The target is a cupin type-2 domain-containing protein from Flavobacteriales: MIKSMISICTALLLSVTIQAQEYFNLNVLKNAAPDHNVNVHSLCSDSYESSYIIWVQDSVKPHYHAEHTELVYVLEGKGRFFIGDTSYLIKPGDYLRIPQGKIHSFKNNTENEVKVISIQTPEFKGKDRIWVEKQE

The starting design is a 93-residue minibinder: QKLKSVELDGKTFYYDVKEGSNKVVKQILKYVYGEDFDQDFVMSLIMDGPVDPNNVENNEEFKEDLKELYKKIKTKKFKKSVKRYLKAKKKLQ

The two are predicted to dock like this:
């Protein structure tokens, strides 16, 4: 004669819908790699745009995007942003539009990191960054 | 299409010029750390150097870039920074 009671433990499974890709508070995003010169954090991406937060300690080398317009908005920090033959001292609140094919670079001449949102249009698949070859 | 190669500490890595630099950089990172790094980490590393993605069409320059990258990511300093990065990412989960 088997005396066993089957305990039925009913676990309530909550369906968690992943919401997220439409709303970000950029101010609370922290740099996970402050001892690296550049840290890129993906926000969202579809066929029309890709958005990133980028932290820069020192510099970004000259490059261009052959098939993208890049939009940059400065959230924190200061530095000198080069676009073509012109440069700008950038600060929080500054917006830069970098046309397709335009050579650009950045130098941080301060001790504080720079934080920007970077929006590439259309979708950035990780390949359309072309570094400028320099004669030495 | 003929694959190109680089040898790092007796290990051969293959790359295709048409695929760019990201894939072989990711393979090298996986070899050193045993981890699959996401595209954000790979993009961050390439943006900082020493790998110049334009050099992928110039095999000898690109091999030197990959050797410099390999030297960088094996340093004690860089390994500590990767450990901190992975720890910080876990806290964001």
């Amino acid at each position: 004669m088997i005396k066993s009671m089957i305990s039925i433990c009913t676990a309530l499974l909550l369906s968690v819908t992943i919401q997220a890709q439409e709303y970000f508070n950029l101010n609370v995003l922290k740099n996970a790699a402050p001892d690296h010169n550049v840290n890129v954090h993906s926000l969202c991406s579809d066929s029309y745009e890709s958005s990133y937060i980028i932290w820069v300690q020192d510099s970004v080398k000259p490059h261009y995007h052959a098939e993208h317009t890049e939009l940059v908005y400065v959230l924190e920090g200061k530095g000198r942003f080069f676009i073509g033959d012109t440069s700008y001292l950038i600060k929080p609140g500054d917006y830069l539009r970098i046309p397709q094919g335009k050579i650009h670079s950045f130098k941080n001449n301060t001790e504080n990191e720079v934080k920007v949102i970077s929006i590439q249009t259309p979708e950035f698949k990780g390949k359309d960054r072309i570094w400028v070859e320099k004669q030495e | 299409q003929k694959l190109k190669s680089v040898e790092l500490d007796g290990k051969t890595f293959y790359y295709d010029v048409k695929e760019g630099s990201n894939k072989v950089v990711k393979q090298i990172l996986k070899y050193v750390y045993g981890e699959d790094f996401d595209q954000d980490f790979v993009m961050s590393l390439i943006m900082d150097g020493p790998v110049d993605p334009n050099n992928v069409e110039n095999n000898e320059e690109f091999k030197e870039d990959l050797k410099e990258l390999y030297k960088k990511i094996k340093t004690k300093k860089f390994k500590k920074s990767v450990k901190r990065y992975l720890k910080a990412k876990k806290k964001l989960q």

The site comprises a strand running from target Val38 to Ser42, nearby Tyr52, and loops spanning Lys30 to Asn37 and Phe124 to Trp131. Binder helix 2 lies along the strand, helix 3 meets target Trp131, and helix 5 covers the loop around target Ala32. All structures and outcomes here come from computation, not measurement, and real binding may differ. Each design is compared with the baseline, the best design up to that point.

The first design combines Q39L, M47H, N54S and R84Q. Binder Gln39 grazes target Lys125 and Gly126, Met47 packs against target Val38, Val60 and Arg129, Asn54 hydrogen-bonds to the target Trp131 backbone, and Arg84 forms a salt bridge with target Asp35. Predicted affinity is much lower. The binder shifts, His47 trades target Val60 for Trp131, and both the hydrogen bond and the salt bridge disappear. These losses probably add up, but their shares cannot be separated.

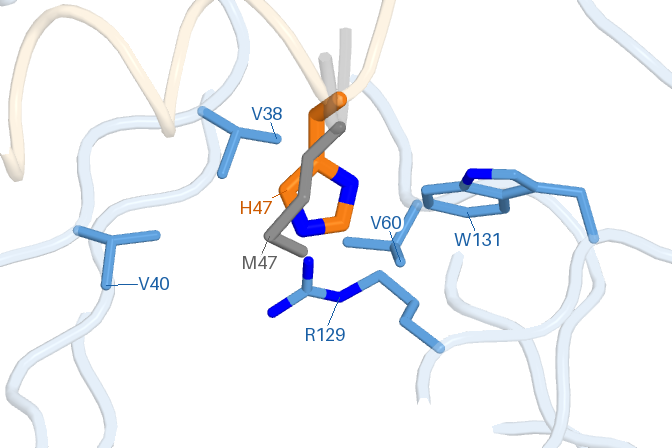
M47H near target Val38, Val60, Arg129 and Trp131, with the old side chain gray, the new one orange and target residues blue. Throughout, dashed lines are the polar contacts of just the one model drawn; the discussion ignores those that don't recur across predictions.

The second design carries D48N and P53S. Asp48 in helix 2 hydrogen-bonds to target Asn37, and Pro53 in helix 3 rests on target Trp131. The pair is predicted to improve binding and becomes the baseline. Asn48 bonds to the target Val38 backbone, binder Ser44 gains a bond to target Asn39, and Ser53 makes only light contact. An amide can donate a hydrogen bond where a carboxylate cannot, which may suit the strand, although neither substitution is tested alone.

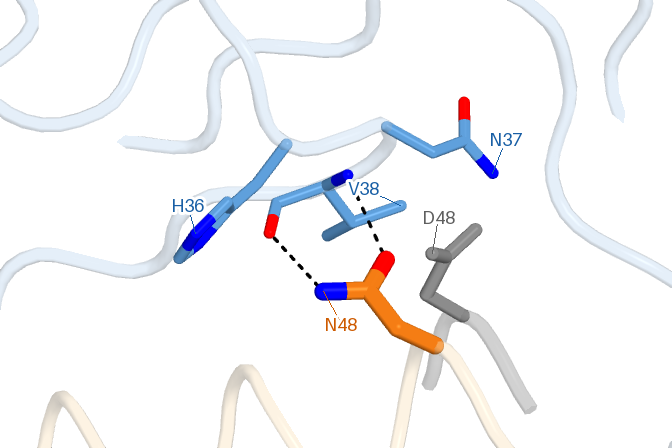
D48N beside target His36, Asn37 and Val38.

L92Q replaces a leucine at the end of helix 5 that brushes target Lys30 and Ala32. The predicted effect is positive, and Gln92 joins the baseline. It hydrogen-bonds to the target Lys30 backbone, apparently outweighing the loss of a bond between binder Asn22 and target Gly126.

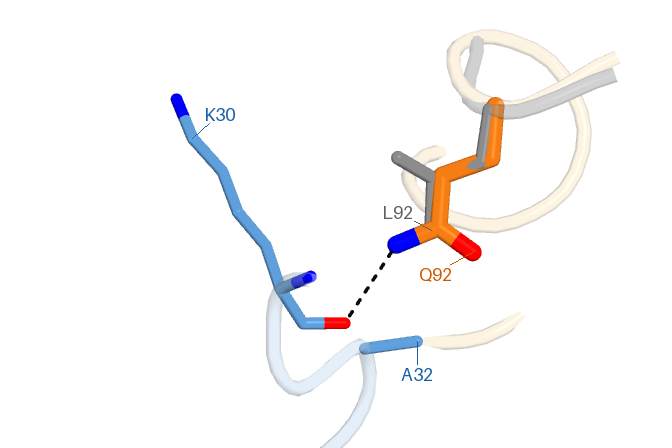
L92Q with target Lys30 and Ala32.

M43E and A88N alter binder Met43, which lies against target Tyr52, and Ala88, which lies against target Ala32. Predicted affinity is essentially unchanged, and neither is kept. Glu43 forms a salt bridge with target Arg129 but leaves Tyr52, while Asn88 adds a bond to the Ala32 backbone. The polar gains may be offset by lost hydrophobic packing.

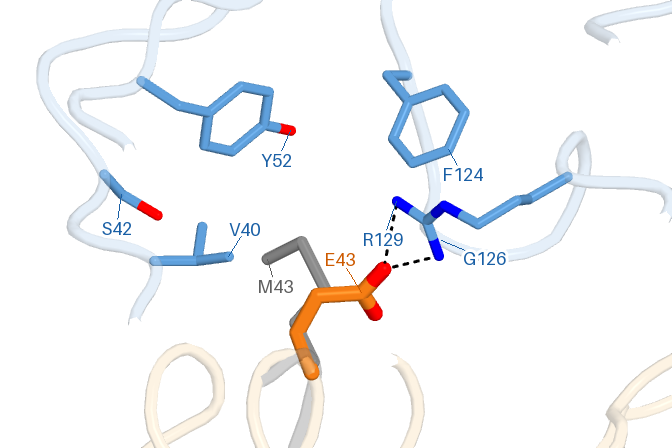
M43E among target Tyr52, Phe124 and Arg129.

K4E reverses a charge in the binder's first strand, where Lys4 has no stable contact with the target. The predicted effect is neutral, and the baseline stands. Glu4 is also out of contact, which probably explains the tolerance.

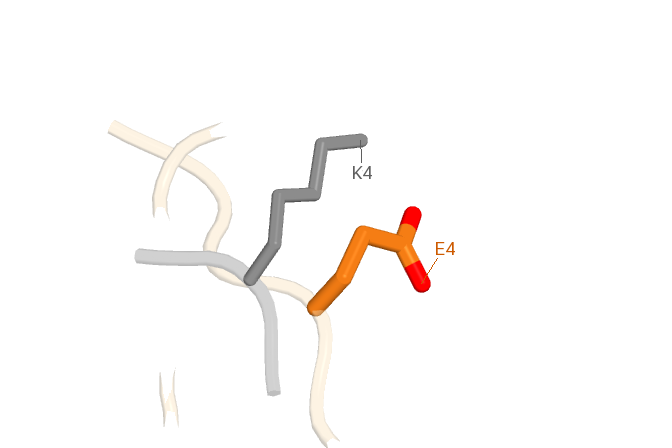
K4E, with no target residue near enough to be drawn.

The next design pairs D40E with N48D. Binder Asp40 packs along target Val40, His41 and Ser42, bonding to the side chain and backbone of Ser42, while Asn48 holds the target Val38 backbone. The pair is predicted to destabilize the complex strongly. Glu40 reaches target His41 but loses Val40 and the Ser42 side chain. Asp48 returns to target Asn37, and binder Ser44 loses its bond to target Asn39. Both substitutions plausibly disturb the fit along the strand.

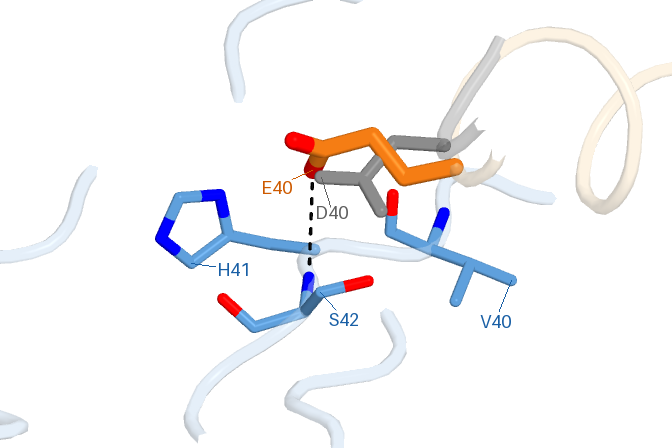
D40E beside target Val40, His41 and Ser42.

M43L, S44K, N48W and A88L are introduced together. Binder Met43 contacts target Tyr52, Ser44 bonds to target Asn39 and Val40, Asn48 bonds to target Val38, and Ala88 touches target Ala32. This design is a far poorer predicted binder. No reliable binding arrangement emerges, so its contacts cannot be read. Bulky lysine and tryptophan may crowd the strand where smaller polar residues fit.

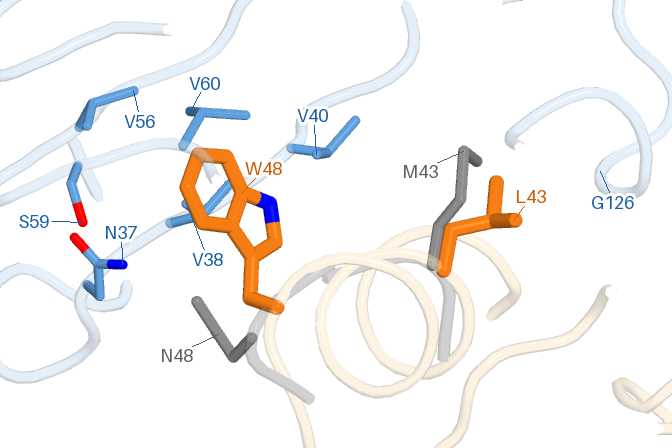
N48W and M43L laid onto the baseline pose, near target Asn37, Val38, Val40 and Val60.

N54D and F78M change Asn54, which at this stage packs against target Ile130, and Phe78, which skims target His36. Predicted affinity falls steeply. Asp54 bonds to the target Arg129 backbone, and Met78 remains in light contact with His36. These contacts do not explain the drop, though a new negative charge near target Asp128 could contribute.

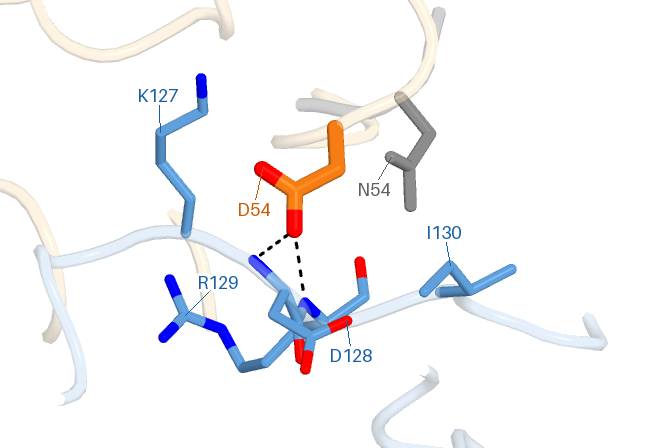
N54D with target Lys127, Asp128, Arg129 and Ile130.

F78K alone replaces the same helix 5 phenylalanine at the edge of target His36. It is predicted to impair binding severely, and the binder has no dependable placement. So slight a target contact cannot account for this. Phe78 may instead support the binder's own packing, which a charged side chain would disrupt.

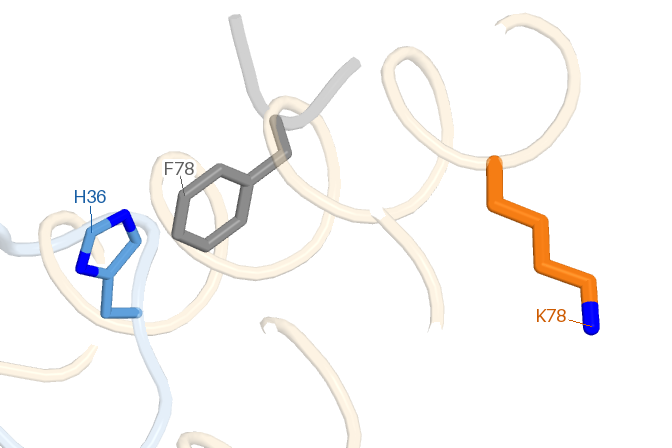
F78K laid onto the baseline pose, next to target His36.

M47V shortens a helix 2 residue that packs against target Val38 and Arg129. Predicted affinity is about the same, and Met47 stays. Val47 keeps both contacts and adds target Trp131, suggesting that a smaller hydrophobic side chain can also serve here.

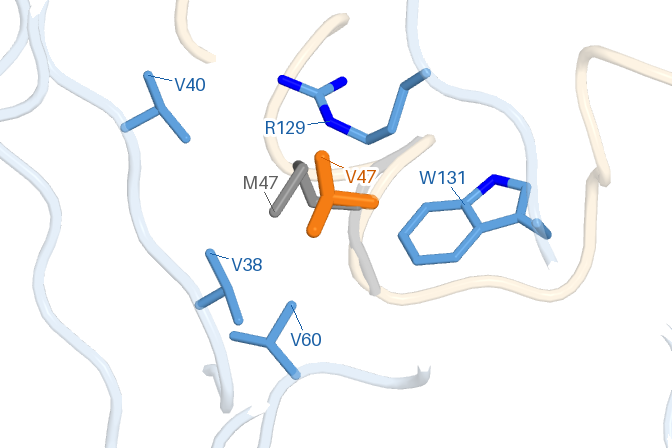
M47V among target Val38, Val60, Arg129 and Trp131.

E61Q and Q92K affect a salt bridge from Glu61 in helix 4 to target Lys134 and the bond from Gln92 to the target Lys30 backbone. The predicted effect is negative. Gln61 leaves the interface, Lys92 only grazes target Leu29 and Lys30, and binder Lys89 loses contact with target Ala32. Either lost polar interaction could be responsible.

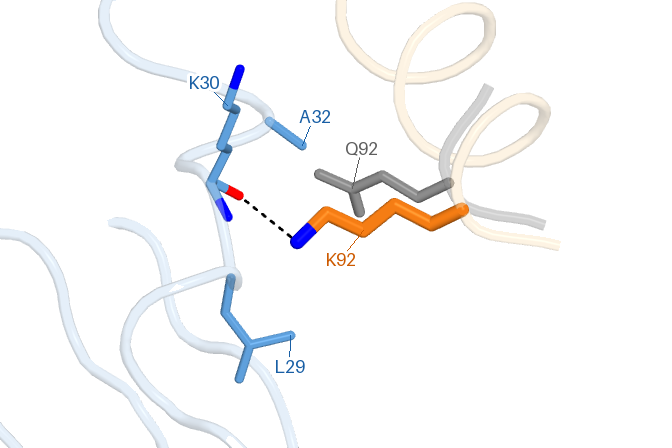
Q92K near target Leu29, Lys30 and Ala32.

Another design combines K18E, I46Q, P50L and A88N. Binder Lys18 lightly touches target Lys127, Ile46 and Pro50 have no persistent target contact, and Ala88 sits against target Ala32. The set is predicted to stabilize the complex, and all four enter the baseline. Asn88 bonds to the Ala32 backbone, Gln46 brushes target Gly126, Arg129 and Trp131, and Glu18 and Leu50 are out of contact. Binder Met43 also gains target Val40 and Phe124, and Met47 regains target Val60. Closer seating of helix 2 may contribute. Asn88 cannot be credited alone, since it made the same bond alongside M43E with no net gain.

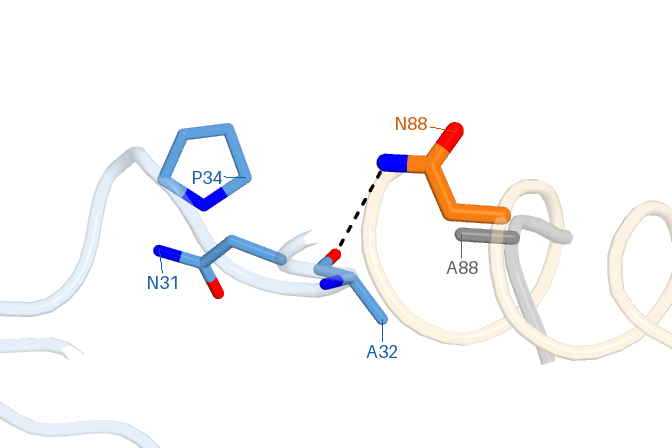
A88N with target Asn31, Ala32 and Pro34.

V51I and F78M modify Val51, a loop residue with no lasting target contact, and Phe78, at the margin of target His36. Predicted binding hardly changes, and neither is retained. Ile51 stays out of contact and Met78 still skims His36, although binder Phe41 and Arg84 lose some packing on that loop. Methionine thus seems tolerable at position 78, which points toward N54D in the earlier pair, albeit on a different baseline.

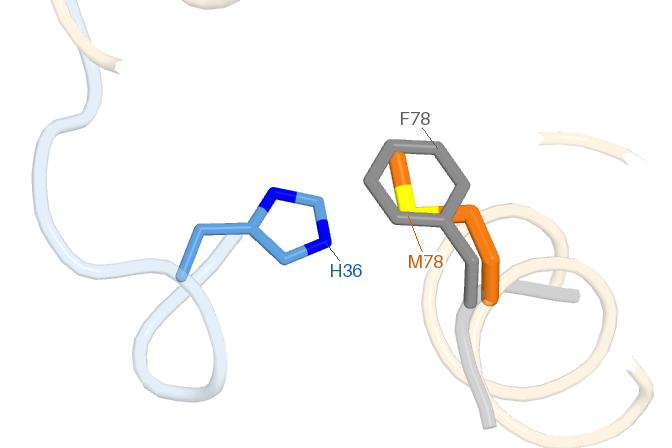
F78M beside target His36.

D40T on its own replaces the binder aspartate that bonds to target Ser42 and packs along target Val40 and His41. Predicted affinity is lower. Thr40 merely rests against Ser42, without the hydrogen bonds, and binder Phe41 and Met43 lose packing. Together with the Glu40 design, this suggests that both the carboxylate and its reach matter.

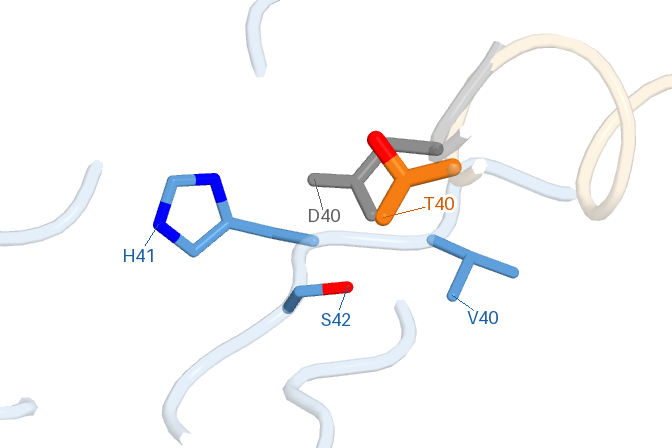
D40T with target Val40, His41 and Ser42.

S44N and D52I change binder Ser44, which bonds to target Asn39 and the Val40 backbone, and Asp52, which lightly touches target Arg129 and Trp131. The predicted effect is strongly negative. Asn44 keeps the bonds and packs more against the strand, but binder Asp40 and Met43 lose target Val40, and Phe41 loses target His36. Ile52 only grazes target Trp131. The larger residue at 44 may displace helix 2, though removing a negative charge near target Arg129 could also matter.

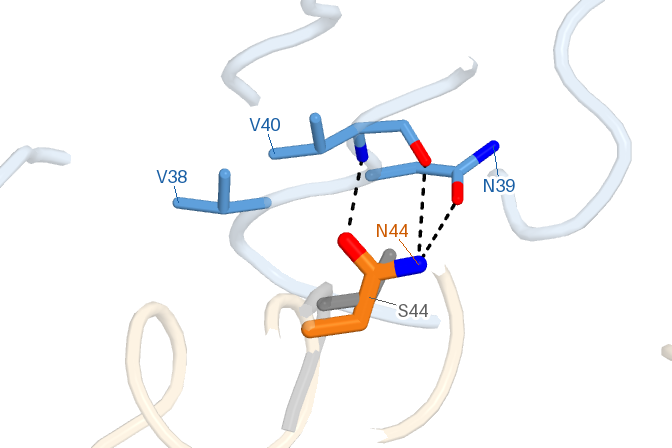
S44N along target Val38, Asn39 and Val40.

M43V and N48H replace Met43, now packed against target Val40, Tyr52 and Phe124, and Asn48, bonded to the target Val38 backbone. The result is a much poorer predicted binder. Val43 reaches only target Val40, and His48 turns to target His36 without the backbone bond. Lost aromatic packing and the lost bond probably both count.

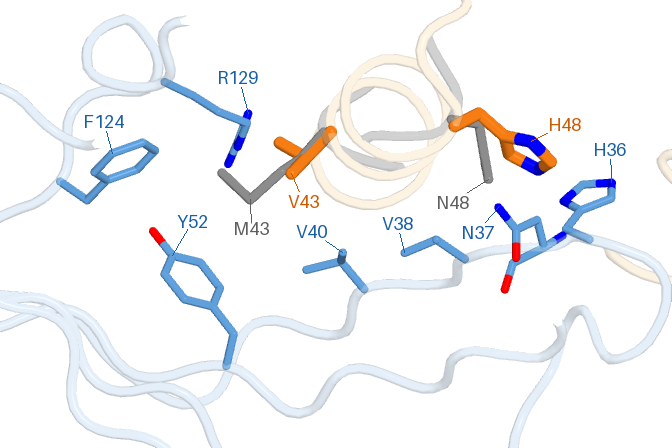
N48H and M43V near target His36, Val38, Val40, Tyr52 and Phe124.

The best design overall carries K18E, I46Q, D48N, P50L, P53S, A88N and L92Q. Its interface is modelled with confidence, and its predicted affinity is far higher than that of the starting design: QKLKSVELDGKTFYYDVEEGSNKVVKQILKYVYGEDFDQDFVMSLQMNGLVDSNNVENNEEFKEDLKELYKKIKTKKFKKSVKRYLKNKKKQQ

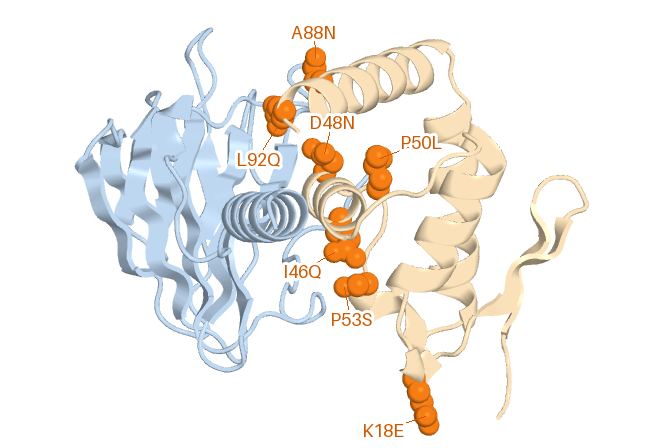
The final complex, with the target pale blue, the binder pale orange and side chains that differ from the start shown as orange spheres.

The predictions favor a binder that follows the target strand with compact polar side chains on helix 2: Asp40 at target Ser42, Ser44 at target Asn39 and Val40, and Asn48 at the target Val38 backbone. Between them, they favor a long hydrophobic residue such as Met43 reaching target Tyr52 and Phe124, and methionine or valine at position 47 against target Val38. On helix 5, Gln92 bonded to the target Lys30 backbone is the best-isolated gain, accompanied by Asn88 at target Ala32, Arg84 at target Asp35 and Ser81 at target His36. On helix 3, neutral Ser53 and Asn54 bond to the backbone of the target loop from Gly126 to Arg129.

The predictions disfavor threonine at binder position 40 and lysine at 78, where a hydrophobic residue appears necessary. With less certainty, because they appear only in combinations, they also disfavor glutamate at 40, larger residues at 44, acidic or aromatic residues at 48, valine at 43 and aspartate at 54.